Changing a nanobody against nitrogen regulatory protein P-II

The nanobody covered a mostly helical surface, with an adjoining loop and a little strand, on nitrogen regulatory protein P-II from a Candidatus Manganitrophaceae bacterium. Every structure and effect described here was computed, and none was confirmed by experiment.

Target sequence: MMKCLTLIVAASAKRDLADRLRTIEVVEGFTILSCEGHRSETQHDAFLSVRDRVVGYVPRVRVDVILEDEEVKVVIKALKKSFFTDDEDRTRIGIWFVSDIQAFGEI

Starting nanobody: QVQLVETGGGLVQAGGSLRLSCAASGREFRYYARAWFRQAPGTEREFVALITYRGRTYYADSVKGRFVISRDNDKNMAYLQMNSLKSEDTAIYYCGASLVILLPDGSPEVLEYYWGQGTQVTVSS

Computed backbone of the complex, before any changes:
């Protein structure tokens, strides 16, 4: 049973996340897409960086990792222990979620 | 609950061989590195061998060339073939399952580990 693990993180974390994924043996590969983060118009958004206020969005990357169902828990745990929690000054960097894959094949 | 169960310990003469086996419960642990540690009375537990999910192996200097670690991922089993045993190899042998990442220099960084109850190996002269 195949799953897609998706991580959406700040674009500034792209290299570190990619490097970390390469250290996890069950990860055979991943795909990175550049994207934009958009928030509702609130006072909290007014305290974003000067760049983010000027352009009206937050640069993000979306990373998709295709995994067997049993591998998903292993990868998430490795990221939690080696990437999400090893940043003494880093705040929360994004979200992740898991999607079912109805069908999977190679071209 | 994770459970790791060692078998194959016993009494053997110096120069002899033993094969230890380790069964792990819990399907996620088939993706963990598997390891063996040992502890003799009055000493600290020492590293013996580790094998990663994809089969990369690491050995303590004291056992290189004599011990061979292997695994069967489908059966969630790990093995330690111990050859040319010496009296210094007498110890309780613990199997382990370790969540590791592989650093660029090829060394493993252990993020999490679990241990079994141990099996006694006694090497008589």
């Amino acid at each position: 049973m195949m799953k897609c693990l998706t991580l959406i993180v700040a674009a500034s974390a792209k290299r570190d996340l990619a490097d970390r994924l390469r250290t996890i043996e069950v990860v055979e590969g991943f795909t990175i897409l550049s994207c934009e983060g958009h928030r509702s118009e609130t006072q909290h958004d007014a305290f974003l960086s000067v760049r983010d206020r000027v352009v009206g969005y937050v640069p993000r990357v979306r990373v998709d990792v295709i995994l067997e169902d049993e591998e998903v828990k292993v990868v998430i745990k490795a990221l939690k222990k080696s990437f999400f929690t090893d940043d003494e000054d880093r705040t929360r960097i994004g979200i992740w979620f898991v999607s079912d894959i109805q069908a999977f094949g190679e071209i | 609950q994770v459970q790791l169960v060692e078998t194959g310990g016993g009494l053997v003469q110096a120069g002899g061989s033993l094969r230890l086996s380790c069964a792990a419960s819990g399907r996620e642990f088939r993706y963990y590195a598997r390891a063996w540690f040992r502890q003799a009375p009055g000493t600290e537990r020492e590293f013996v061998a580790l094998i990663t999910y994809r089969g990369r192996t690491y050995y303590a200097d004291s056992v290189k060339g004599r011990f061979v670690i292997s695994r069967d991922n489908d059966k969630n089993m790990a093995y330690l073939q111990m050859n040319s045993l010496k009296s210094e190899d007498t110890a309780i042998y613990y199997c382990g399952a370790s969540l590791v990442i592989l650093l660029p220099d090829g060394s493993p960084e252990v993020l999490e580990y679990y241990w079994g109850q141990g099996t006694q190996v006694t090497v008589s002269s």

Numbering runs sequentially along each chain, and residues belong to the nanobody unless assigned to the target. Each mutant was built on and compared with the template, the best design up to that point.

Mutant 1. Tyrosine in place of Leu102 and serine in place of Glu112, both in CDR3, sharply loosened predicted binding. Leu102 had rested against target Glu25 and made a backbone hydrogen bond with target Thr23, while Glu112 had formed salt bridges with target Lys77 and Lys81. No reliable pose emerged, perhaps because serine cannot pair those charges, though tyrosine's bulk may also have mattered.

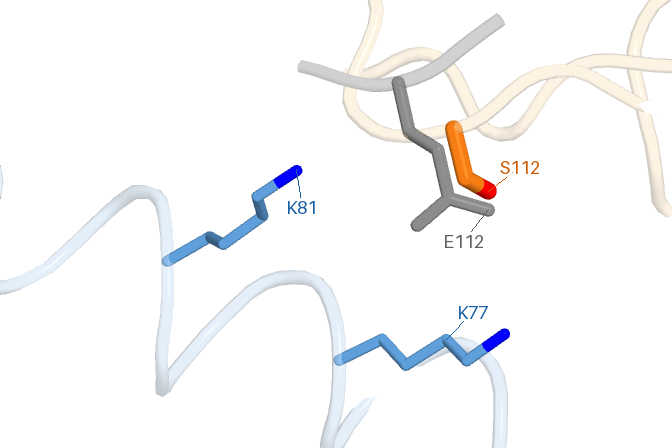
Serine in place of Glu112 near target Lys77 and Lys81, with the old side chain gray, the new one orange and target residues blue. Throughout, dashed lines are the polar contacts of just the one model drawn; the description keeps to bonds found in a majority of the models.

Mutant 2. Glutamine in place of Tyr53 (CDR2) and tyrosine in place of Leu102 made the modelled nanobody far less sticky. Tyr53 had lain against target Val26, its backbone bonded to target Glu25. The pose became uncertain. Tyr102, shared with the previous mutant, was a suspect, but so was the lost aromatic ring.

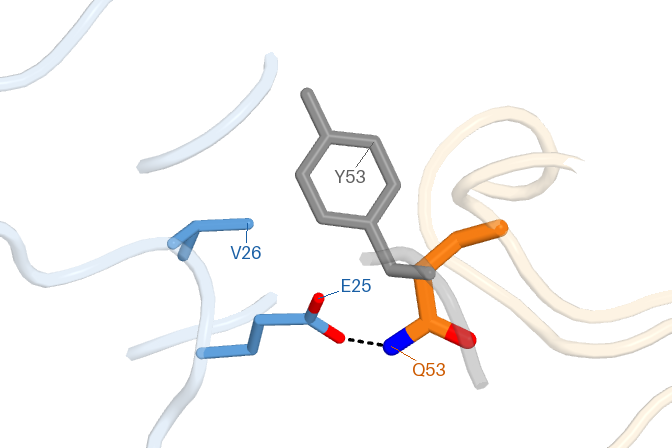
Glutamine in place of Tyr53 near target Glu25 and Val26.

Mutant 3. Aspartate in place of Glu28 and threonine in place of Tyr32, both in CDR1, left a much weaker predicted binder. Glu28 had only grazed target Lys73 and Val74, whereas Tyr32 had hydrogen-bonded to target Lys77. Threonine was probably too short to do so, although no trustworthy pose was available to check.

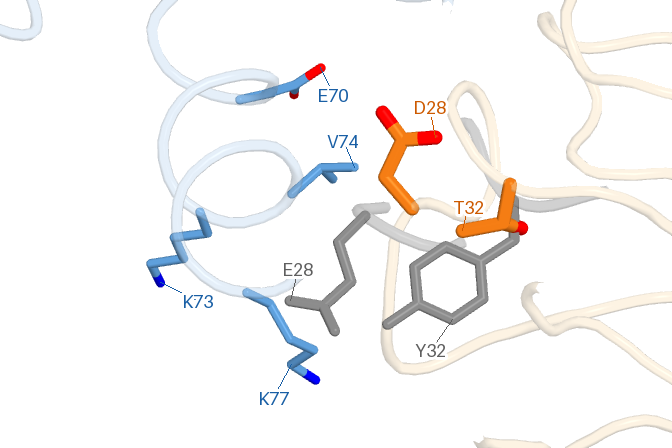
Threonine in place of Tyr32 and aspartate in place of Glu28, overlaid on the template's pose near target Glu70, Lys73, Val74 and Lys77.

Mutant 4. With lysine in place of Glu28 and tyrosine in place of Ile101 (CDR3), the nanobody was predicted to fall far behind the template. Ile101 had nestled against target Arg20 and Thr23. The complex was poorly defined; a ring may have crowded that helix, or lysine may have repelled target Lys73.

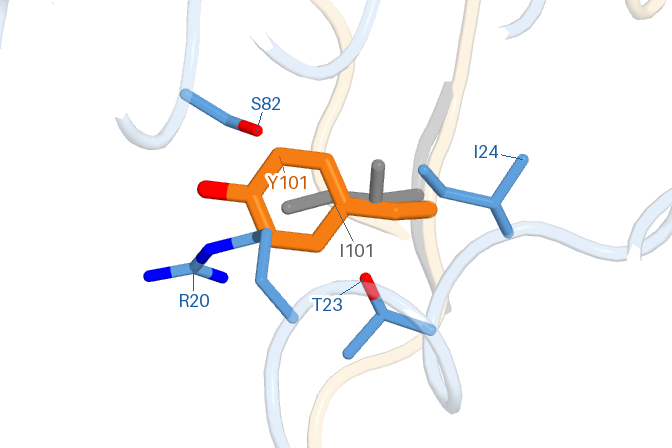
Tyrosine in place of Ile101, overlaid on the template's pose near target Arg20 and Thr23.

Mutant 5. Serine in place of Thr52 and lysine in place of Arg54, both in CDR2, tightened predicted binding. Both kept their hydrogen bonds to target Glu25, and lysine preserved the salt bridge to target Glu28. Tyr53 now also leaned on target Glu25, suggesting a closer fit between the loops. This mutant became the template.

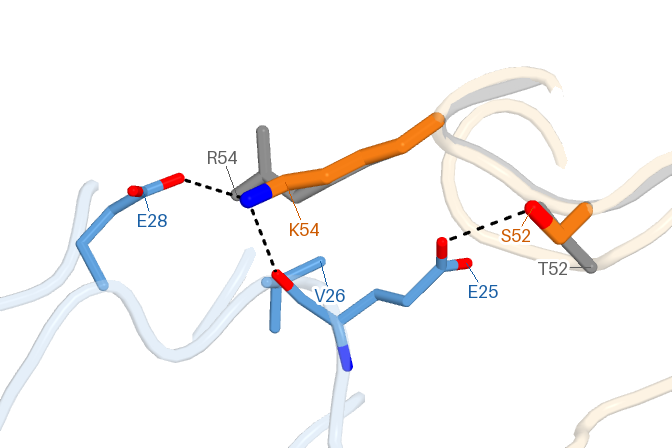
Lysine in place of Arg54 and serine in place of Thr52 near target Glu25, Val26 and Glu28.

Mutant 6. Alanine in place of Ser98 and isoleucine in place of Leu102, both in CDR3, rendered the modelled nanobody stickier. Neither residue at 98 touched the target consistently, and isoleucine repeated leucine's contacts with target Thr23 and Glu25. The contacts therefore did not explain the gain. Both changes were carried forward.

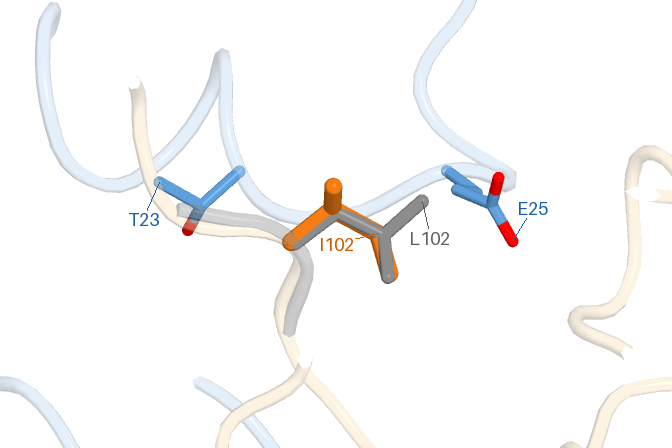
Isoleucine in place of Leu102 near target Thr23 and Glu25.

Mutant 7. Threonine in place of Leu99 and arginine in place of Leu111, both in CDR3, gave a far weaker predicted binder. The leucines had together covered target Lys77, Ala78, Lys81 and Ser82. No dependable pose remained, plausibly because nonpolar packing was lost and a positive charge was brought near the lysines.

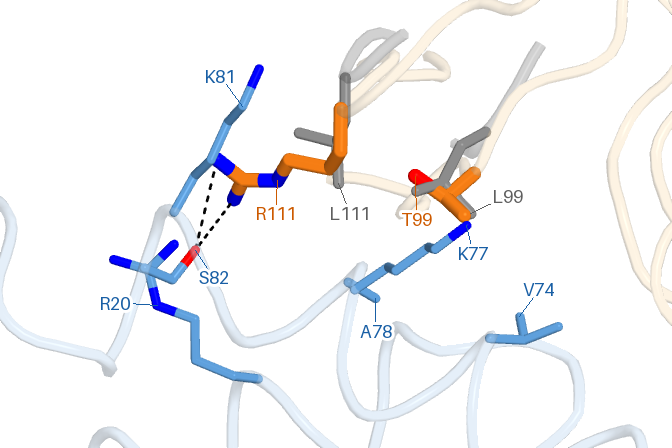
Arginine in place of Leu111 and threonine in place of Leu99 near target Lys77, Ala78, Lys81 and Ser82.

Mutant 8. With tyrosine in place of Arg27 (CDR1) and asparagine in place of Lys54, the nanobody was expected to underperform the template badly. Arg27 had paired with target Glu70, and Lys54 with target Glu28. The pose was unresolved, and neither neutral replacement could have supplied such a salt bridge.

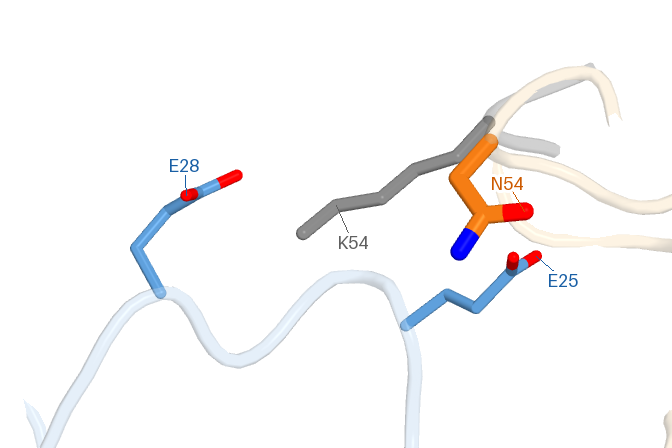
Asparagine in place of Lys54, overlaid on the template's pose near target Glu25 and Glu28.

Mutant 9. Asparagine in place of Arg27 and arginine in place of Ser52 greatly loosened predicted binding. Asparagine scarcely reached target Glu70. Arginine traded serine's hydrogen bond for a salt bridge with target Glu25, but Tyr53 and Lys54 lost their backbone bonds to that residue. The long side chain may have pushed CDR2 out of position.

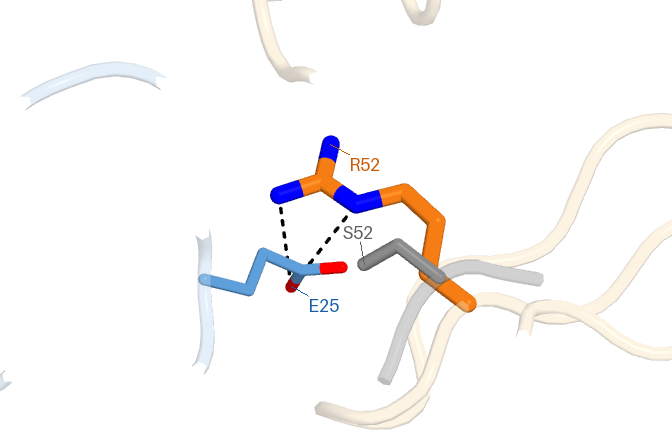
Arginine in place of Ser52 near target Glu25.

Mutant 10. Arginine in place of Lys54 and alanine in place of Tyr113 (CDR3) left the modelled nanobody about as sticky as before. Arginine reproduced lysine's contacts with target Glu25 and Glu28, and position 113 had no lasting contact either way. Either positive residue seemed to serve at 54. The template stood.

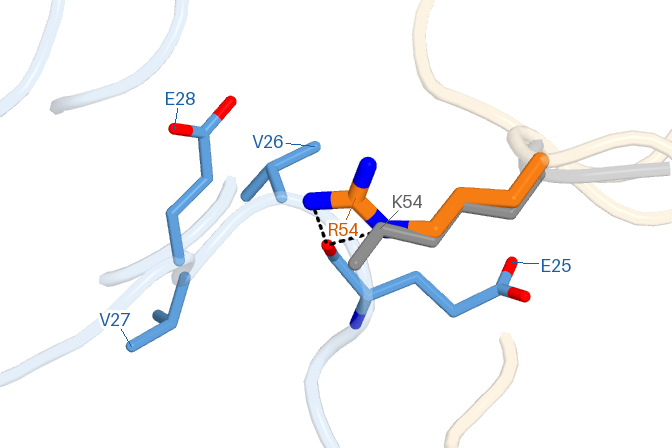
Arginine in place of Lys54 near target Glu25 and Glu28.

Mutant 11. Tyrosine in place of Arg30 (CDR1) and glutamate in place of Leu111 produced a much weaker predicted binder. Arg30 had formed a salt bridge with target Glu70, and Leu111 had covered target Ala78, Lys81 and Ser82. No convincing pose was found. Both charges had now fared poorly at 111, hinting at a need for nonpolar packing, though neither was tested alone.

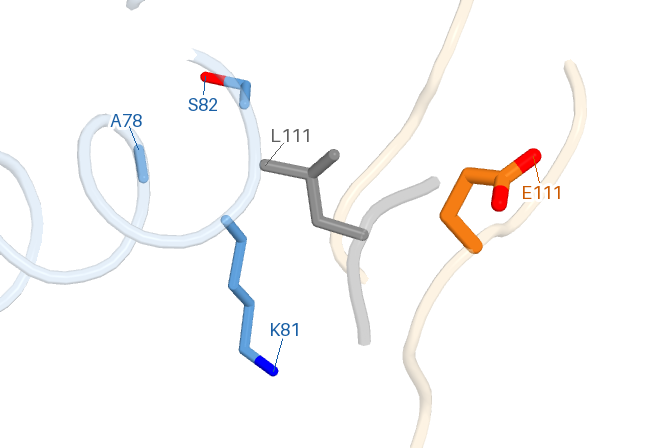
Glutamate in place of Leu111, overlaid on the template's pose near target Ala78, Lys81 and Ser82.

Mutant 12. With isoleucine in place of Glu28 and leucine in place of Ile101, the nanobody was predicted to outbind the template. Glu28 had lacked a steady partner, whereas isoleucine settled against target Val74. Leucine kept the packing on target Arg20 and Thr23. The new hydrophobic contact was a plausible cause, but was not isolated. This became the template.

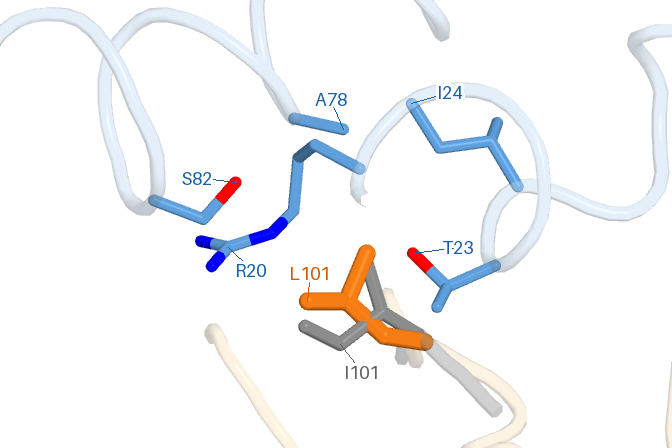
Leucine in place of Ile101 near target Arg20 and Thr23.

Mutant 13. Leucine in place of Tyr31 (CDR1) and phenylalanine in place of Ile102 loosened predicted binding. Leucine retained target Glu70, Glu71 and Val74 but missed target Val26, while phenylalanine kept isoleucine's contacts. Arg30 regained a salt bridge to target Glu70, yet Arg27 lost its packing there, as did Tyr53 on target Glu25. Reduced packing may have outweighed the added charge pair.

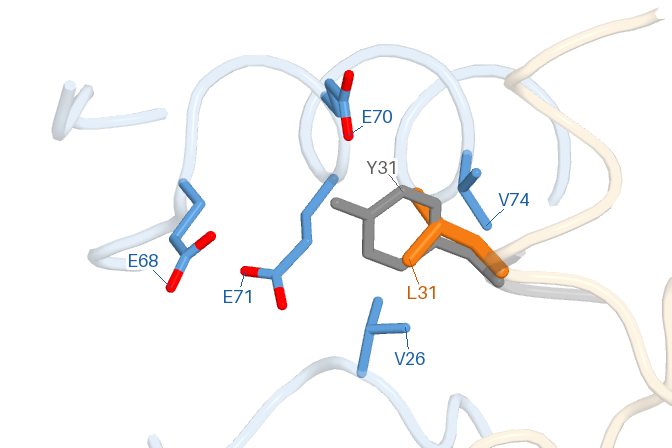
Leucine in place of Tyr31 near target Val26, Glu70, Glu71 and Val74.

Mutant 14. Tryptophan in place of Ser52 and phenylalanine in place of Leu101 made the modelled nanobody far less sticky. Serine had hydrogen-bonded to target Glu25, and leucine had fitted against target Arg20 and Thr23. The pose became unreliable, consistent with crowding at either site.

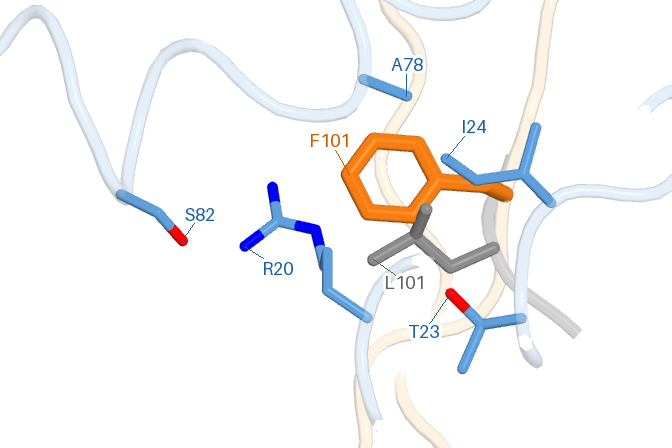
Phenylalanine in place of Leu101 near target Arg20 and Thr23.

Mutant 15. Aspartate in place of Arg27 and aspartate in place of Tyr114 (CDR3) left an about equally good predicted binder. Arg27, by now without its salt bridge, had merely rested on target Glu70, which aspartate only brushed. Tyr114's faint contact with target Lys77 disappeared. Both positions seemed peripheral in this template, which was retained.

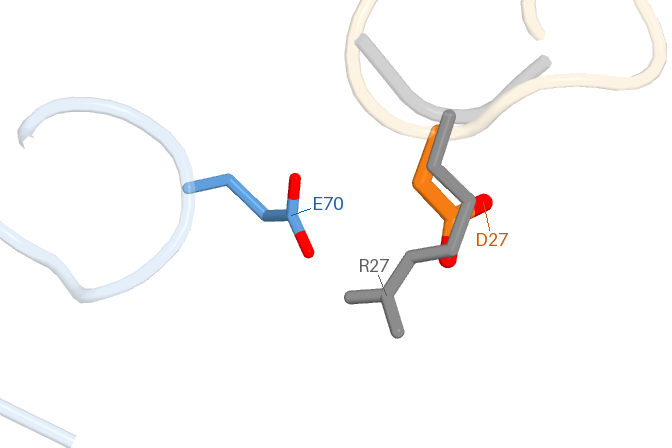
Aspartate in place of Arg27 near target Glu70.

Mutant 16. With proline in place of Ile28 and leucine in place of Ile102, the nanobody was predicted to trail the template by far. The isoleucines had touched target Val74 and target Thr23 and Glu25, respectively, and no credible pose survived. Because leucine had served at 102 earlier, suspicion fell on proline, which restricts the backbone and may have distorted CDR1.

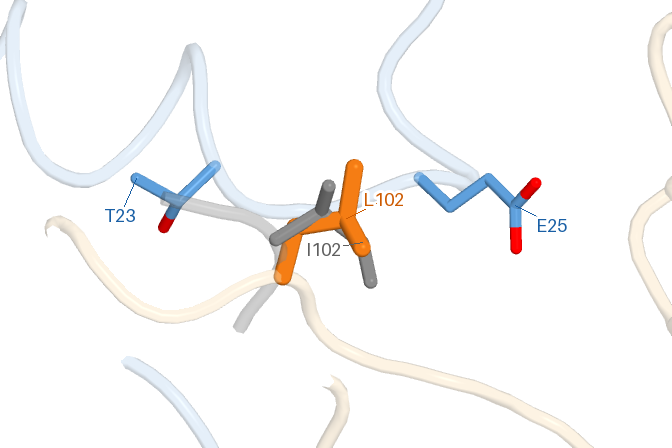
Leucine in place of Ile102 near target Thr23 and Glu25.

Mutant 17. Tryptophan in place of Tyr53 and tryptophan in place of Leu101 sharply loosened predicted binding. Tyr53 had packed against target Glu25 and Val26, and Leu101 against target Arg20 and Thr23. The pose was again uncertain. Every aromatic tried at 101 had accompanied a large loss, suggesting limited room, though always alongside another change.

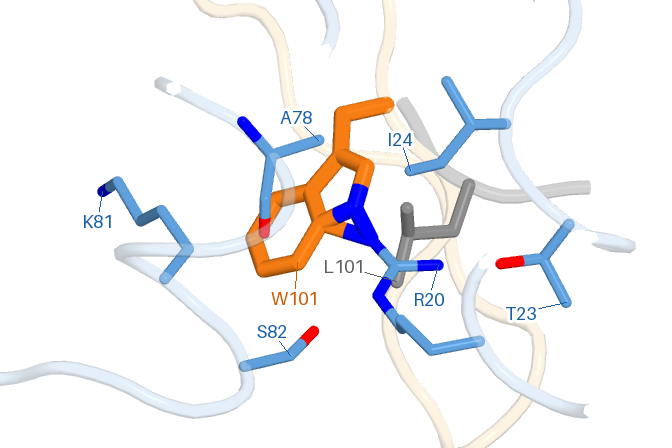
Tryptophan in place of Leu101 near target Arg20 and Thr23.

The best design was mutant 12, which carried Ile28, Ser52, Lys54, Ala98, Leu101 and Ile102. It had a confidently modelled interface and was predicted to bind far better than the starting nanobody.

Final nanobody: QVQLVETGGGLVQAGGSLRLSCAASGRIFRYYARAWFRQAPGTEREFVALISYKGRTYYADSVKGRFVISRDNDKNMAYLQMNSLKSEDTAIYYCGAALVLILPDGSPEVLEYYWGQGTQVTVSS

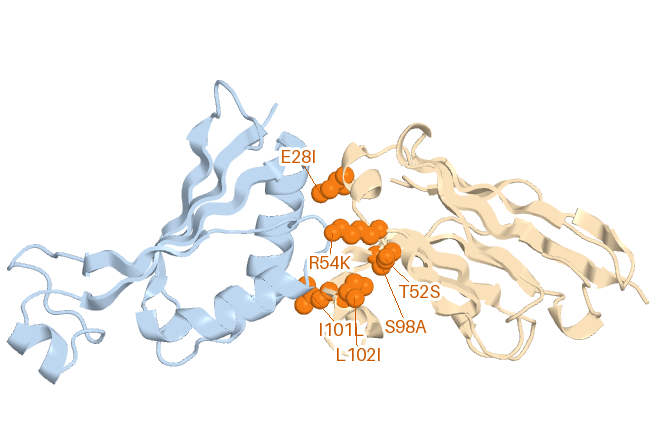
The whole final complex, with the target pale blue, the nanobody pale orange and side chains differing from the start as orange spheres.

Against the target's loop, the predictions favored a small hydroxyl side chain at 52, tyrosine at 53 and lysine or arginine at 54, together holding target Glu25, Val26 and Glu28. Against its helices, they favored aliphatic residues: isoleucine at 28 on target Val74, leucines at 99 and 111 around target Ala78, and leucine or isoleucine at 101 and 102 by target Thr23. Tyr31 spanned loop and helix, while Tyr32 and Glu112 gave the target's lysines polar partners. Positions 27, 113 and 114 appeared more forgiving.

Since changes came in pairs, individual preferences remained inferences. With that caution, the predictions favored avoiding bulk at 52, aromatics at 101 and 102, charge at 111 and proline at 28, and preserving CDR2's backbone hydrogen bonds to target Glu25 even over a new salt bridge.